# Designing a minibinder against a Sphingomonas surface-adhesin E family protein

The target is a surface-adhesin E family protein from Sphingomonas, or possibly one domain of it.

Target sequence: MLSYFAAIALSLTNAAAADSDWYYVDADSKGSNITFIDKGSIRTNAGGFTEAAMFSVLAQDEEGVSAYRFIVEFDCPANRSHLMTGEMFDSALKSDGPSDMGVEWEGTDPGTQGETILKFVCSKGASAPDSKSLGAAFPLAKGRAILAERAAKKGS

Its site is a face of strands carrying hydrophobic residues such as Met54, Tyr68, Phe70 and Leu83, bordered by acidic loops and a helix that begins around Gln113. The binder has 67 residues, with two helices and a short C-terminal tail.

Starting binder: RRRLRRRLRRLLRAAARRLEELERHRGRRARRVRRRVERALDDGDSDEELLKEAFAAIFYIIIPNPP

The predicted pose of the binder on its target:
């Protein structure tokens, strides 16, 4: 690899190419899924909306799917969002790649996971000051462990 | 591919069942999303359409989920 070309390629990448930085945000009340946000992916795009990657882990595999990665666009002043891309992962983190889509904008209801997620993204994580970085790796095993722990506590 | 389509249809059916449960708590929006899933199951002609509707339904179940 010529260093000249590598230098040009690196100079064309910008701050949006930061390493992933996963944070726990919320889980559904029935313990069937748990959601993490990649704080390193949060950026304001050319349209003035805030984009973020989220990773949602299922407590149980469904049709070979263990987790989803979604790229979501948030209209922070209007409290609404819509899905831009989706990706399915199996338990070995294998994927058939992302699928781009245009889902309509949806409002965010108070007291929901959607509200918690939107506040985290729109505040760039400030809404959850006690949440800690889980690092760059997709938090599949961590998500499964949290859900299993919660299920054991709840079942008693 | 027939295996992928069957998998996507099973995912959509599972989403429809979860949306039925949500209808008891968030009726109007959950019902609208469920009807879209059922239309895709009835009329979906391509793997791409089924995949799009599966992701949309799953996203709706996660993001606007009640506490």
């Amino acid at each position: 690899m010529l260093s000249y070309f590598a230098a040009i390629a690196l100079s064309l990448t910008n701050a949006a190419a930061a390493d992933s930085d996963w944070y726990y945000v919320d889980a559904d009340s029935k313990g069937s899924n748990i959601t993490f946000i990649d704080k390193g992916s949060i950026r304001t795009n050319a349209g003035g909306f805030t984009e973020a990657a989220m990773f949602s882990v299922l407590a149980q595999d469904e049709e070979g799917v263990s987790a989803y990665r979604f790229i979501v666009e948030f209209d922070c002043p209007a409290n609404r969002s819509h899905l831009m891309t989706g990706e399915m992962f199996d338990s070995a983190l294998k994927s058939d790649g992302p699928s781009d889509m245009g889902v309509e904008w949806e409002g965010t209801d108070p007291g929901t996971q959607g509200e918690t997620i939107l506040k985290f993204v729109c505040s760039k994580g400030a809404s959850a000051p006690d949440s800690k970085s889980l690092g760059a790796a997709f938090p599949l095993a961590k998500g499964r462990a949290i859900l299993a722990e919660r299920a054991a506590k709840k079942g008693s | 591919r027939r295996r992928l389509r069957r998998r996507l249809r099973r995912l959509l059916r599972a989403a429809a069942r979860r949306l039925e449960e949500l209808e008891r708590h968030r009726g109007r929006r959950a019902r609208r999303v469920r009807r879209r899933v059922e239309r895709a199951l009835d009329d979906g002609d391509s793997d791409e359409e089924l995949l799009k509707e599966a992701f949309a339904a799953i996203f709706y179940i996660i993001i606007p989920n009640p506490p």

All structures and binding effects described here are computed, not measured in a laboratory. Each variant is compared with the reference, the best design up to that point, and edits are always to the binder.

## The strand face and its borders

As a result of Phe55Leu/Pro67Ser, predicted affinity increases sharply. In helix 2, Leu55 keeps the phenylalanine's contacts with target Tyr68, Gly86, Glu87 and Met101 but gives up Phe70 and Met88. In the tail, Pro67 only rested against target Gly111 and Thr112. Ser67 hydrogen-bonds to target Asp26 and Thr116 and to the backbone from Gly111 to Gln113. Serine offers a hydroxyl and a backbone NH that proline lacks, which plausibly suits this polar spot, though either edit could contribute. The pair becomes the reference.

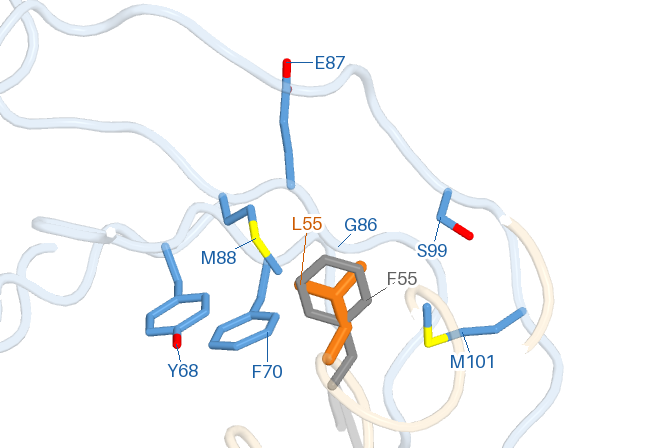
Phe55Leu near target Tyr68, Phe70, Met88 and Met101, with the old side chain gray, the new one orange and target residues blue. Dashes in these pictures mark polar contacts in a single prediction; some don't hold up in repeat predictions, and the text doesn't count them.

For Leu11His/Pro66Thr, the prediction is weaker binding than the reference. In helix 1, His11 trades leucine's contacts with target Glu62 and Glu63 for Val65 and a hydrogen bond to Tyr68, while keeping Met88. Thr66 leans on target Asp109 and loses the tail's backbone hydrogen bond to target Ser29. Binder Arg26, Arg29 and Arg32 also lose salt bridges, which may outweigh the new contacts. Neither edit is kept.

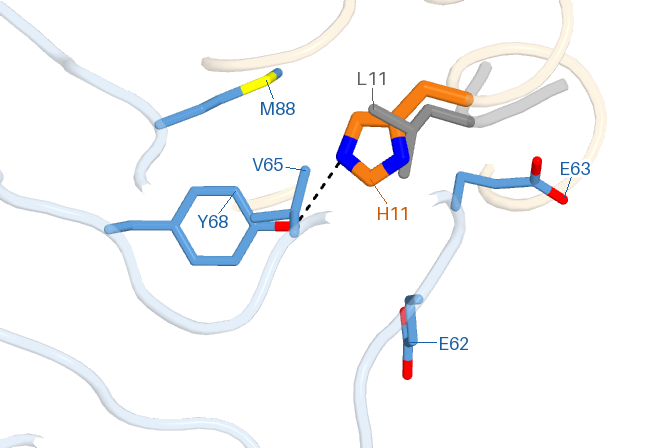
Leu11His beside target Glu62, Glu63, Val65, Tyr68 and Met88.

With Ile63Thr, modelled binding persists essentially unchanged, and the reference stays. Near the end of helix 2, threonine loses isoleucine's packing against target Gly114 but preserves the backbone hydrogen bond to it. That bond needs no particular side chain, which may explain the tolerance.

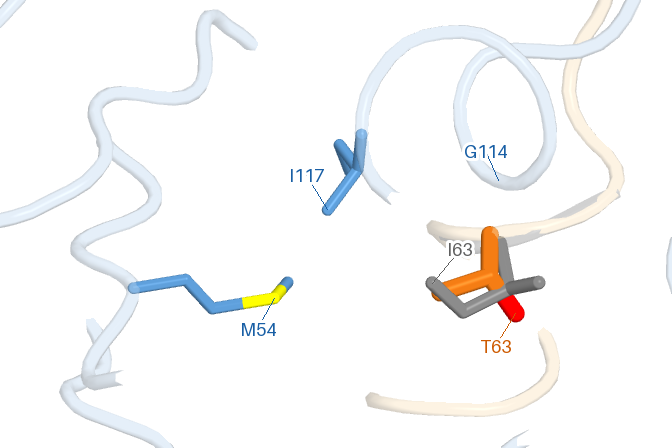
Ile63Thr near target Met54, Gly114 and Ile117.

Predicted affinity after Lys52Leu stands far below that of the reference, and the edit is dropped. Lys52, in helix 2, only grazes the target loop from Ser99 to Met101. Leucine reaches target Phe70, Gly86 and Met101, but the binder shifts position, and its Leu51 leaves target Met88 and Ser99. The greasier side chain seems to gain its contacts at the expense of the overall fit.

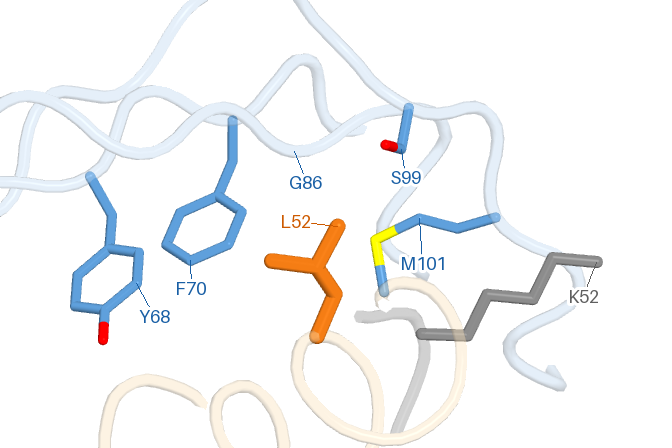
Lys52Leu near target Phe70, Gly86, Ser99 and Met101, with the old binder laid onto the new pose.

As a result of Leu55Phe/Ile58Tyr, predicted affinity decreases, so the reference stays. Phe55 regains target Phe70 and Met88, while Tyr58, a turn further along helix 2, meets target Tyr68 just as isoleucine did. The contacts do not explain the loss, although two added rings might crowd this part of the face.

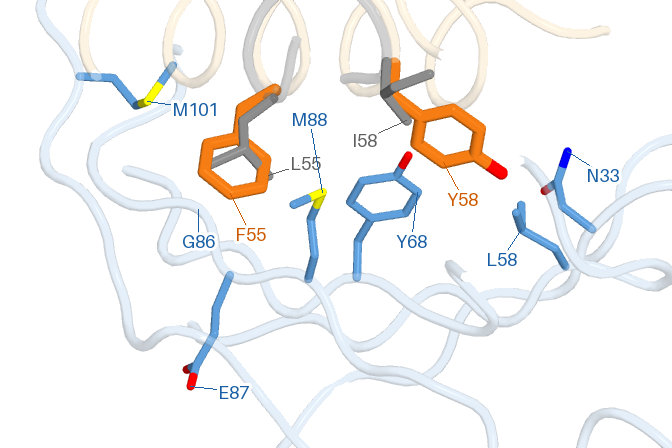
Leu55Phe/Ile58Tyr among target Leu58, Tyr68, Met88 and Met101.

## The target helix and the rim

For Ile63Ser, binding is predicted to weaken, and the edit is discarded. Serine keeps the backbone hydrogen bond to target Gly114 and loses the packing, exactly as threonine did, so the contacts do not separate them. The branched shape shared by isoleucine and threonine may fill space that serine leaves empty.

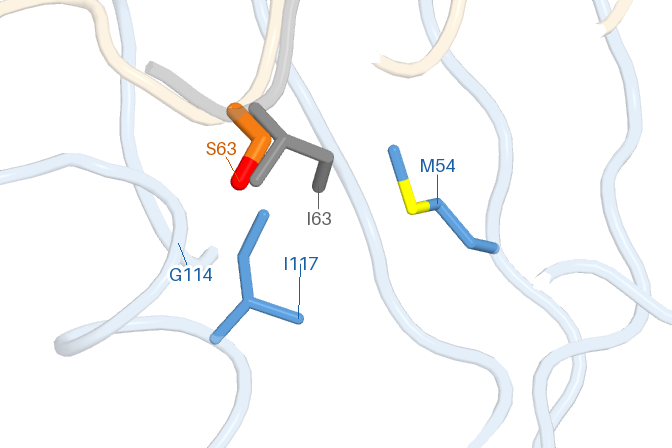
Ile63Ser near target Met54, Gly114 and Ile117.

With Leu8Ile, computed binding is about the same, and the reference is retained. Leu8, early in helix 1, touches target Met88, whereas isoleucine finds no lasting partner. Binder Leu11 also leaves Met88, and binder Arg7 loses its salt bridge to target Asp96, suggesting that these rim contacts are dispensable.

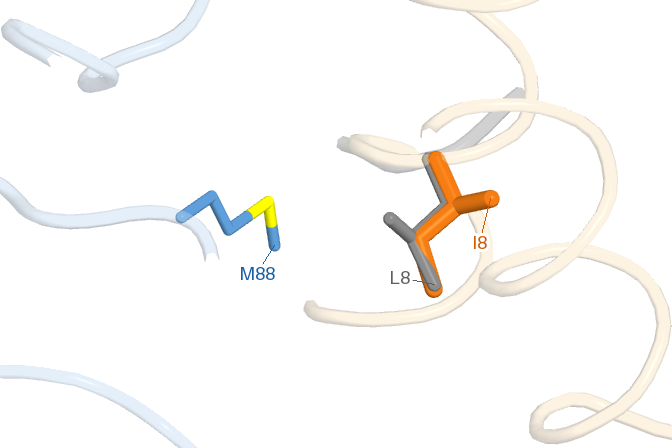
Leu8Ile beside target Met88.

Predicted affinity after Arg29Lys/Ser67Pro stands below that of the reference, and the pair is set aside. Lys29, in helix 1, keeps a salt bridge to target Asp109 but loses arginine's links to Glu106 and the Gly107 backbone. Pro67 merely touches target Gly111, forfeiting all of serine's hydrogen bonds, and binder Pro66 loses its bond to target Ser29. A loosened tail is a plausible cause, but this variant cannot separate the edits.

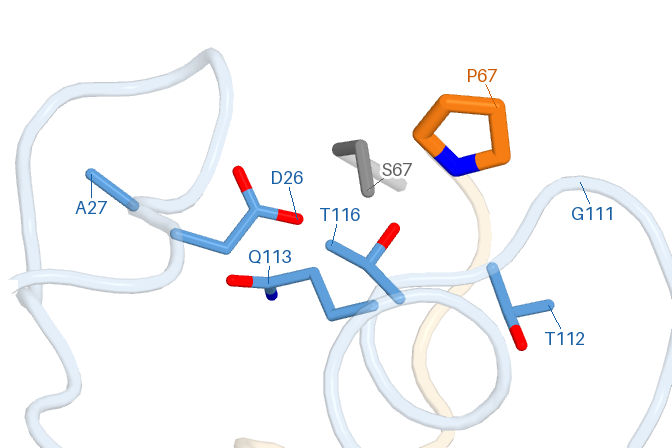
Ser67Pro near target Asp26, Gly111, Thr112, Gln113 and Thr116.

## The hydrophobic patch and acidic loops

As a result of Leu51Phe/Phe59Gln, predicted affinity falls steeply, and neither edit survives. In helix 2, Phe51 touches the same target residues as leucine, Met88 and Ser99. The larger change is at position 59, where phenylalanine covered target Met54, Phe70, Val72 and Leu83. Glutamine retains only Leu83, adding a hydrogen bond to its backbone. A polar amide is probably a poor substitute for a ring on so hydrophobic a patch.

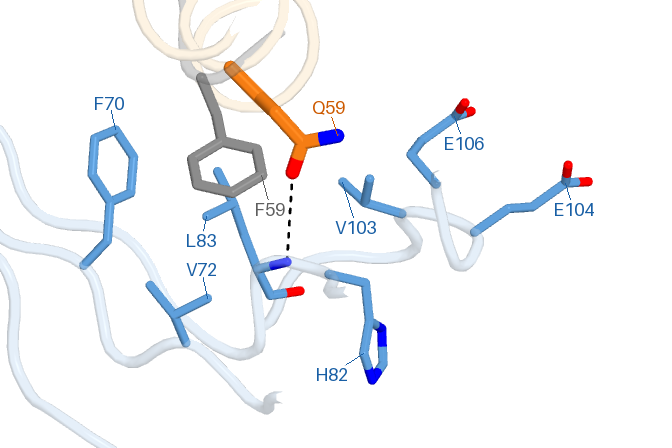
Phe59Gln near target Phe70, Val72 and Leu83.

For Leu11Glu/Arg26Lys, the model calls binding weakened, so the reference stays. Glu11 still touches target Glu63 and Met88 but loses Glu62, and it brings a negative charge to an acidic loop, where repulsion is likely. Further along helix 1, Lys26 loses arginine's salt bridge to target Asp109 and only brushes Thr112. That bridge also vanished with Ile63Thr at no apparent cost, making Glu11 the likelier liability.

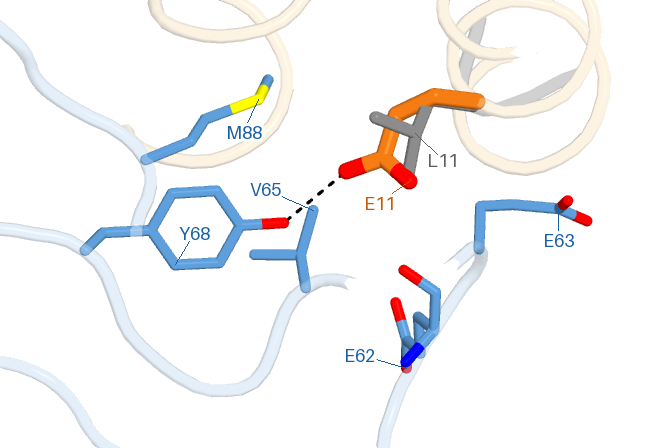
Leu11Glu beside target Glu62, Glu63, Tyr68 and Met88.

With Arg7Tyr/Phe59Ile, modelled binding deteriorates severely, and both edits are dropped. Tyr7 lies against target Met88, giving up arginine's hydrogen bond to the target Glu63 backbone and its salt bridge to Asp96. Ile59 holds target Phe70 and Leu83 but no longer reaches Met54 or Val72. Both replacements of Phe59 accompany large losses, which suggests that its size and shape matter as well as its hydrophobicity, although neither is tested alone.

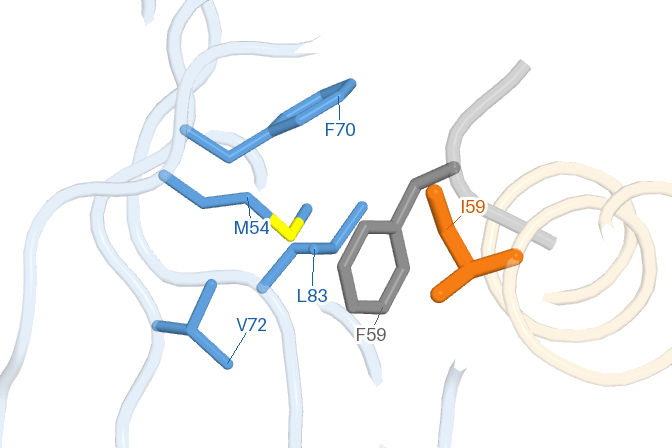
Phe59Ile among target Met54, Phe70, Val72 and Leu83.

Predicted affinity after Arg29Lys alone stands above that of the reference. Lysine keeps the salt bridge to target Glu106 while losing Asp109 and the Gly107 backbone, and binder Ile62 gains a hydrogen bond to target Gln113. Other contacts are lost too, so the gain has no clear structural explanation. It does point to Ser67Pro as the harmful half of the earlier pair. This variant becomes the reference.

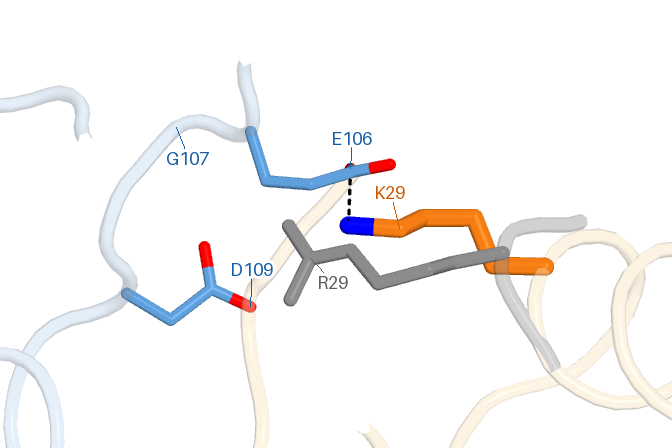
Arg29Lys beside target Glu106, Gly107 and Asp109.

## The end of helix 2 and the start of helix 1

As a result of Pro66Glu, predicted affinity holds, and the edit is not adopted. In the current reference, this tail proline has no steady partner, and glutamate only skims target Asp109 and Thr112. The side chain probably stays exposed enough for its charge to matter little.

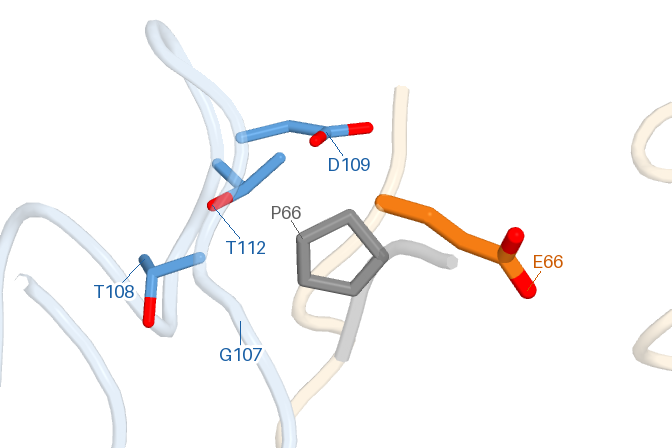
Pro66Glu near target Asp109 and Thr112.

For Ile58Met/Pro64Leu, the prediction is stronger binding than the reference. Ile58 touched only target Tyr68, while the longer, flexible methionine also reaches target Leu58 and Phe70. It may fit the strand face in a way that the rigid tyrosine tried earlier could not. Leu64, like the proline before it, has little contact with the target, though it could alter the end of helix 2. Binder Lys29 also gains a hydrogen bond to the target Gly107 backbone. The credit cannot be divided, and both edits enter the reference.

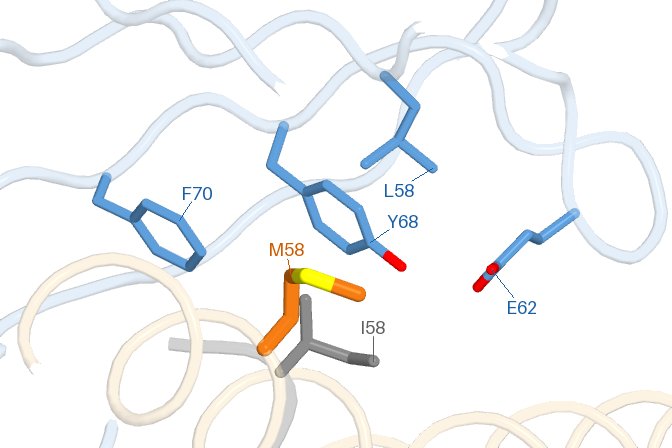
Ile58Met among target Leu58, Glu62, Tyr68 and Phe70.

With Arg5Lys, computed binding persists much as before, so the reference stays. Neither side chain makes lasting contact with the target from the start of helix 1, and the positive charge is conserved.

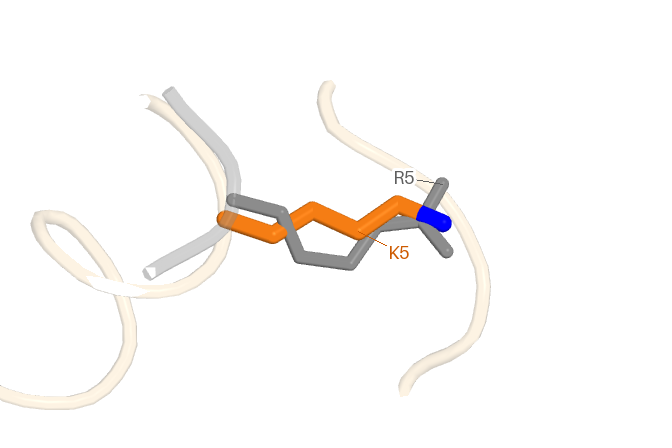
Arg5Lys, with no target residue close enough to be drawn.

Predicted affinity after Leu4Tyr/Ile63Thr stands about level with that of the reference, and the pair is not kept. Tyr4 adds a hydrogen bond to target Asp96 where leucine had no partner. Thr63 loses contact with target Glu106 but retains its backbone bonds to Thr112 and Gly114. Threonine again appears tolerated, and the extra bond at the rim brings no evident benefit.

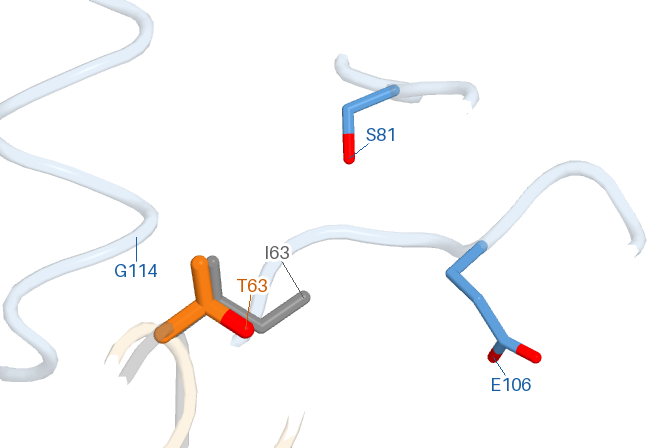
Ile63Thr near target Ser81, Glu106 and Gly114.

## The tail around target Gln113

As a result of Asn65Ser, predicted affinity holds, leaving the reference in place. The shorter serine loses asparagine's side-chain contacts with target Asp28 and Gln113 but keeps the backbone hydrogen bond to Gln113, which may be the part that counts. Binder Ser67 loses its bond to target Thr116, while binder Arg18 gains one to target Ser32.

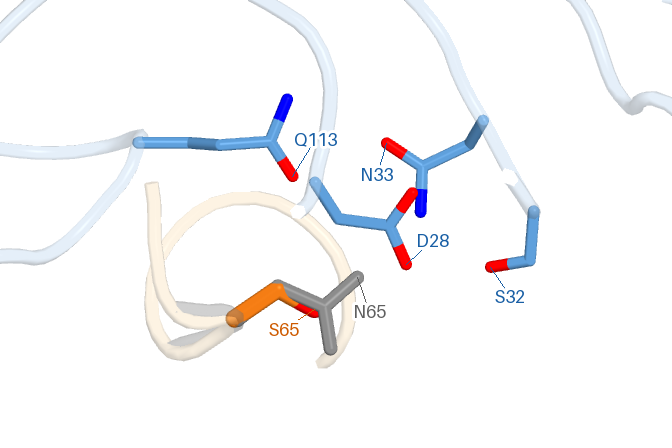
Asn65Ser near target Asp28, Ser32, Asn33 and Gln113.

For Arg7Met/Asn65Ser, the model calls binding about unchanged, and neither edit is adopted. Ser65 behaves as before. Met7 still lies against target Glu63 but cannot make arginine's hydrogen bond to its backbone. That bond thus seems expendable, adding to the suspicion that Phe59Ile drove the loss seen with Arg7Tyr.

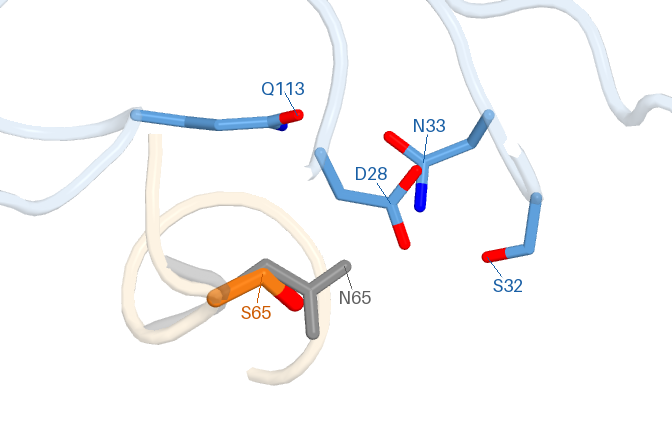
Asn65Ser beside target Asp28, Ser32, Asn33 and Gln113.

With Ile63Thr/Asn65Ser, modelled binding persists at roughly the same level, and the reference stays. Both positions shed side-chain contacts but preserve their backbone bonds to target Thr112, Gln113 and Gly114. Binder Met58 also loses target Leu58 and Phe70, a caution against crediting those contacts alone for the earlier gain.

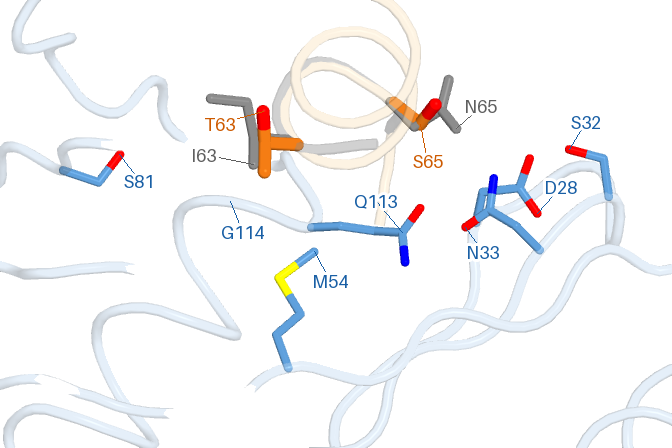
Asn65Ser/Ile63Thr near target Asp28, Met54, Gln113 and Gly114.

## The whole interface

The best design carries Arg29Lys/Phe55Leu/Ile58Met/Pro64Leu/Pro67Ser. It is predicted to bind far better than the starting design, and its interface is modelled with confidence.

Final binder: RRRLRRRLRRLLRAAARRLEELERHRGRKARRVRRRVERALDDGDSDEELLKEALAAMFYIIILNPS

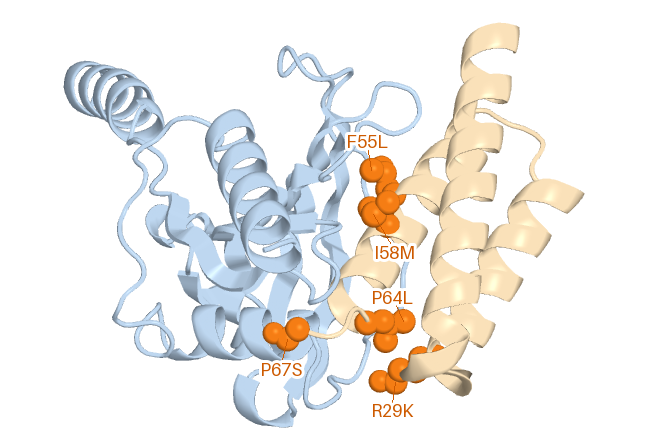
The final complex, with the target pale blue, the binder pale orange and side chains that differ from the start shown as orange spheres.

On the target's strand face, the predictions favor a hydrophobic helix 2. Binder position 59 appears to need a large aromatic side chain over target Met54, Phe70, Val72 and Leu83. Binder Leu55 and Met58 complete the contact around target Tyr68, though each is supported only by paired edits.

Along the target's Gly111 to Gly114 stretch, they favor backbone hydrogen bonds from binder positions 63, 65 and 67. Position 63 takes a branched isoleucine or threonine, position 65 accepts asparagine or serine, and position 67 prefers serine, which can reach target Asp26 and Thr116. Beside the target's acidic Glu106 and Asp109, lysine is favored over arginine at binder position 29. Binder positions 4, 5, 7, 8 and 66 tolerate some change without predicted gain.

The predictions argue against leucine at binder position 52, serine at 63 and proline at 67. With less certainty, because the edits came in pairs, they also discourage replacing Phe59, placing rings at both 55 and 58, or exchanging Leu11 for a polar or acidic residue.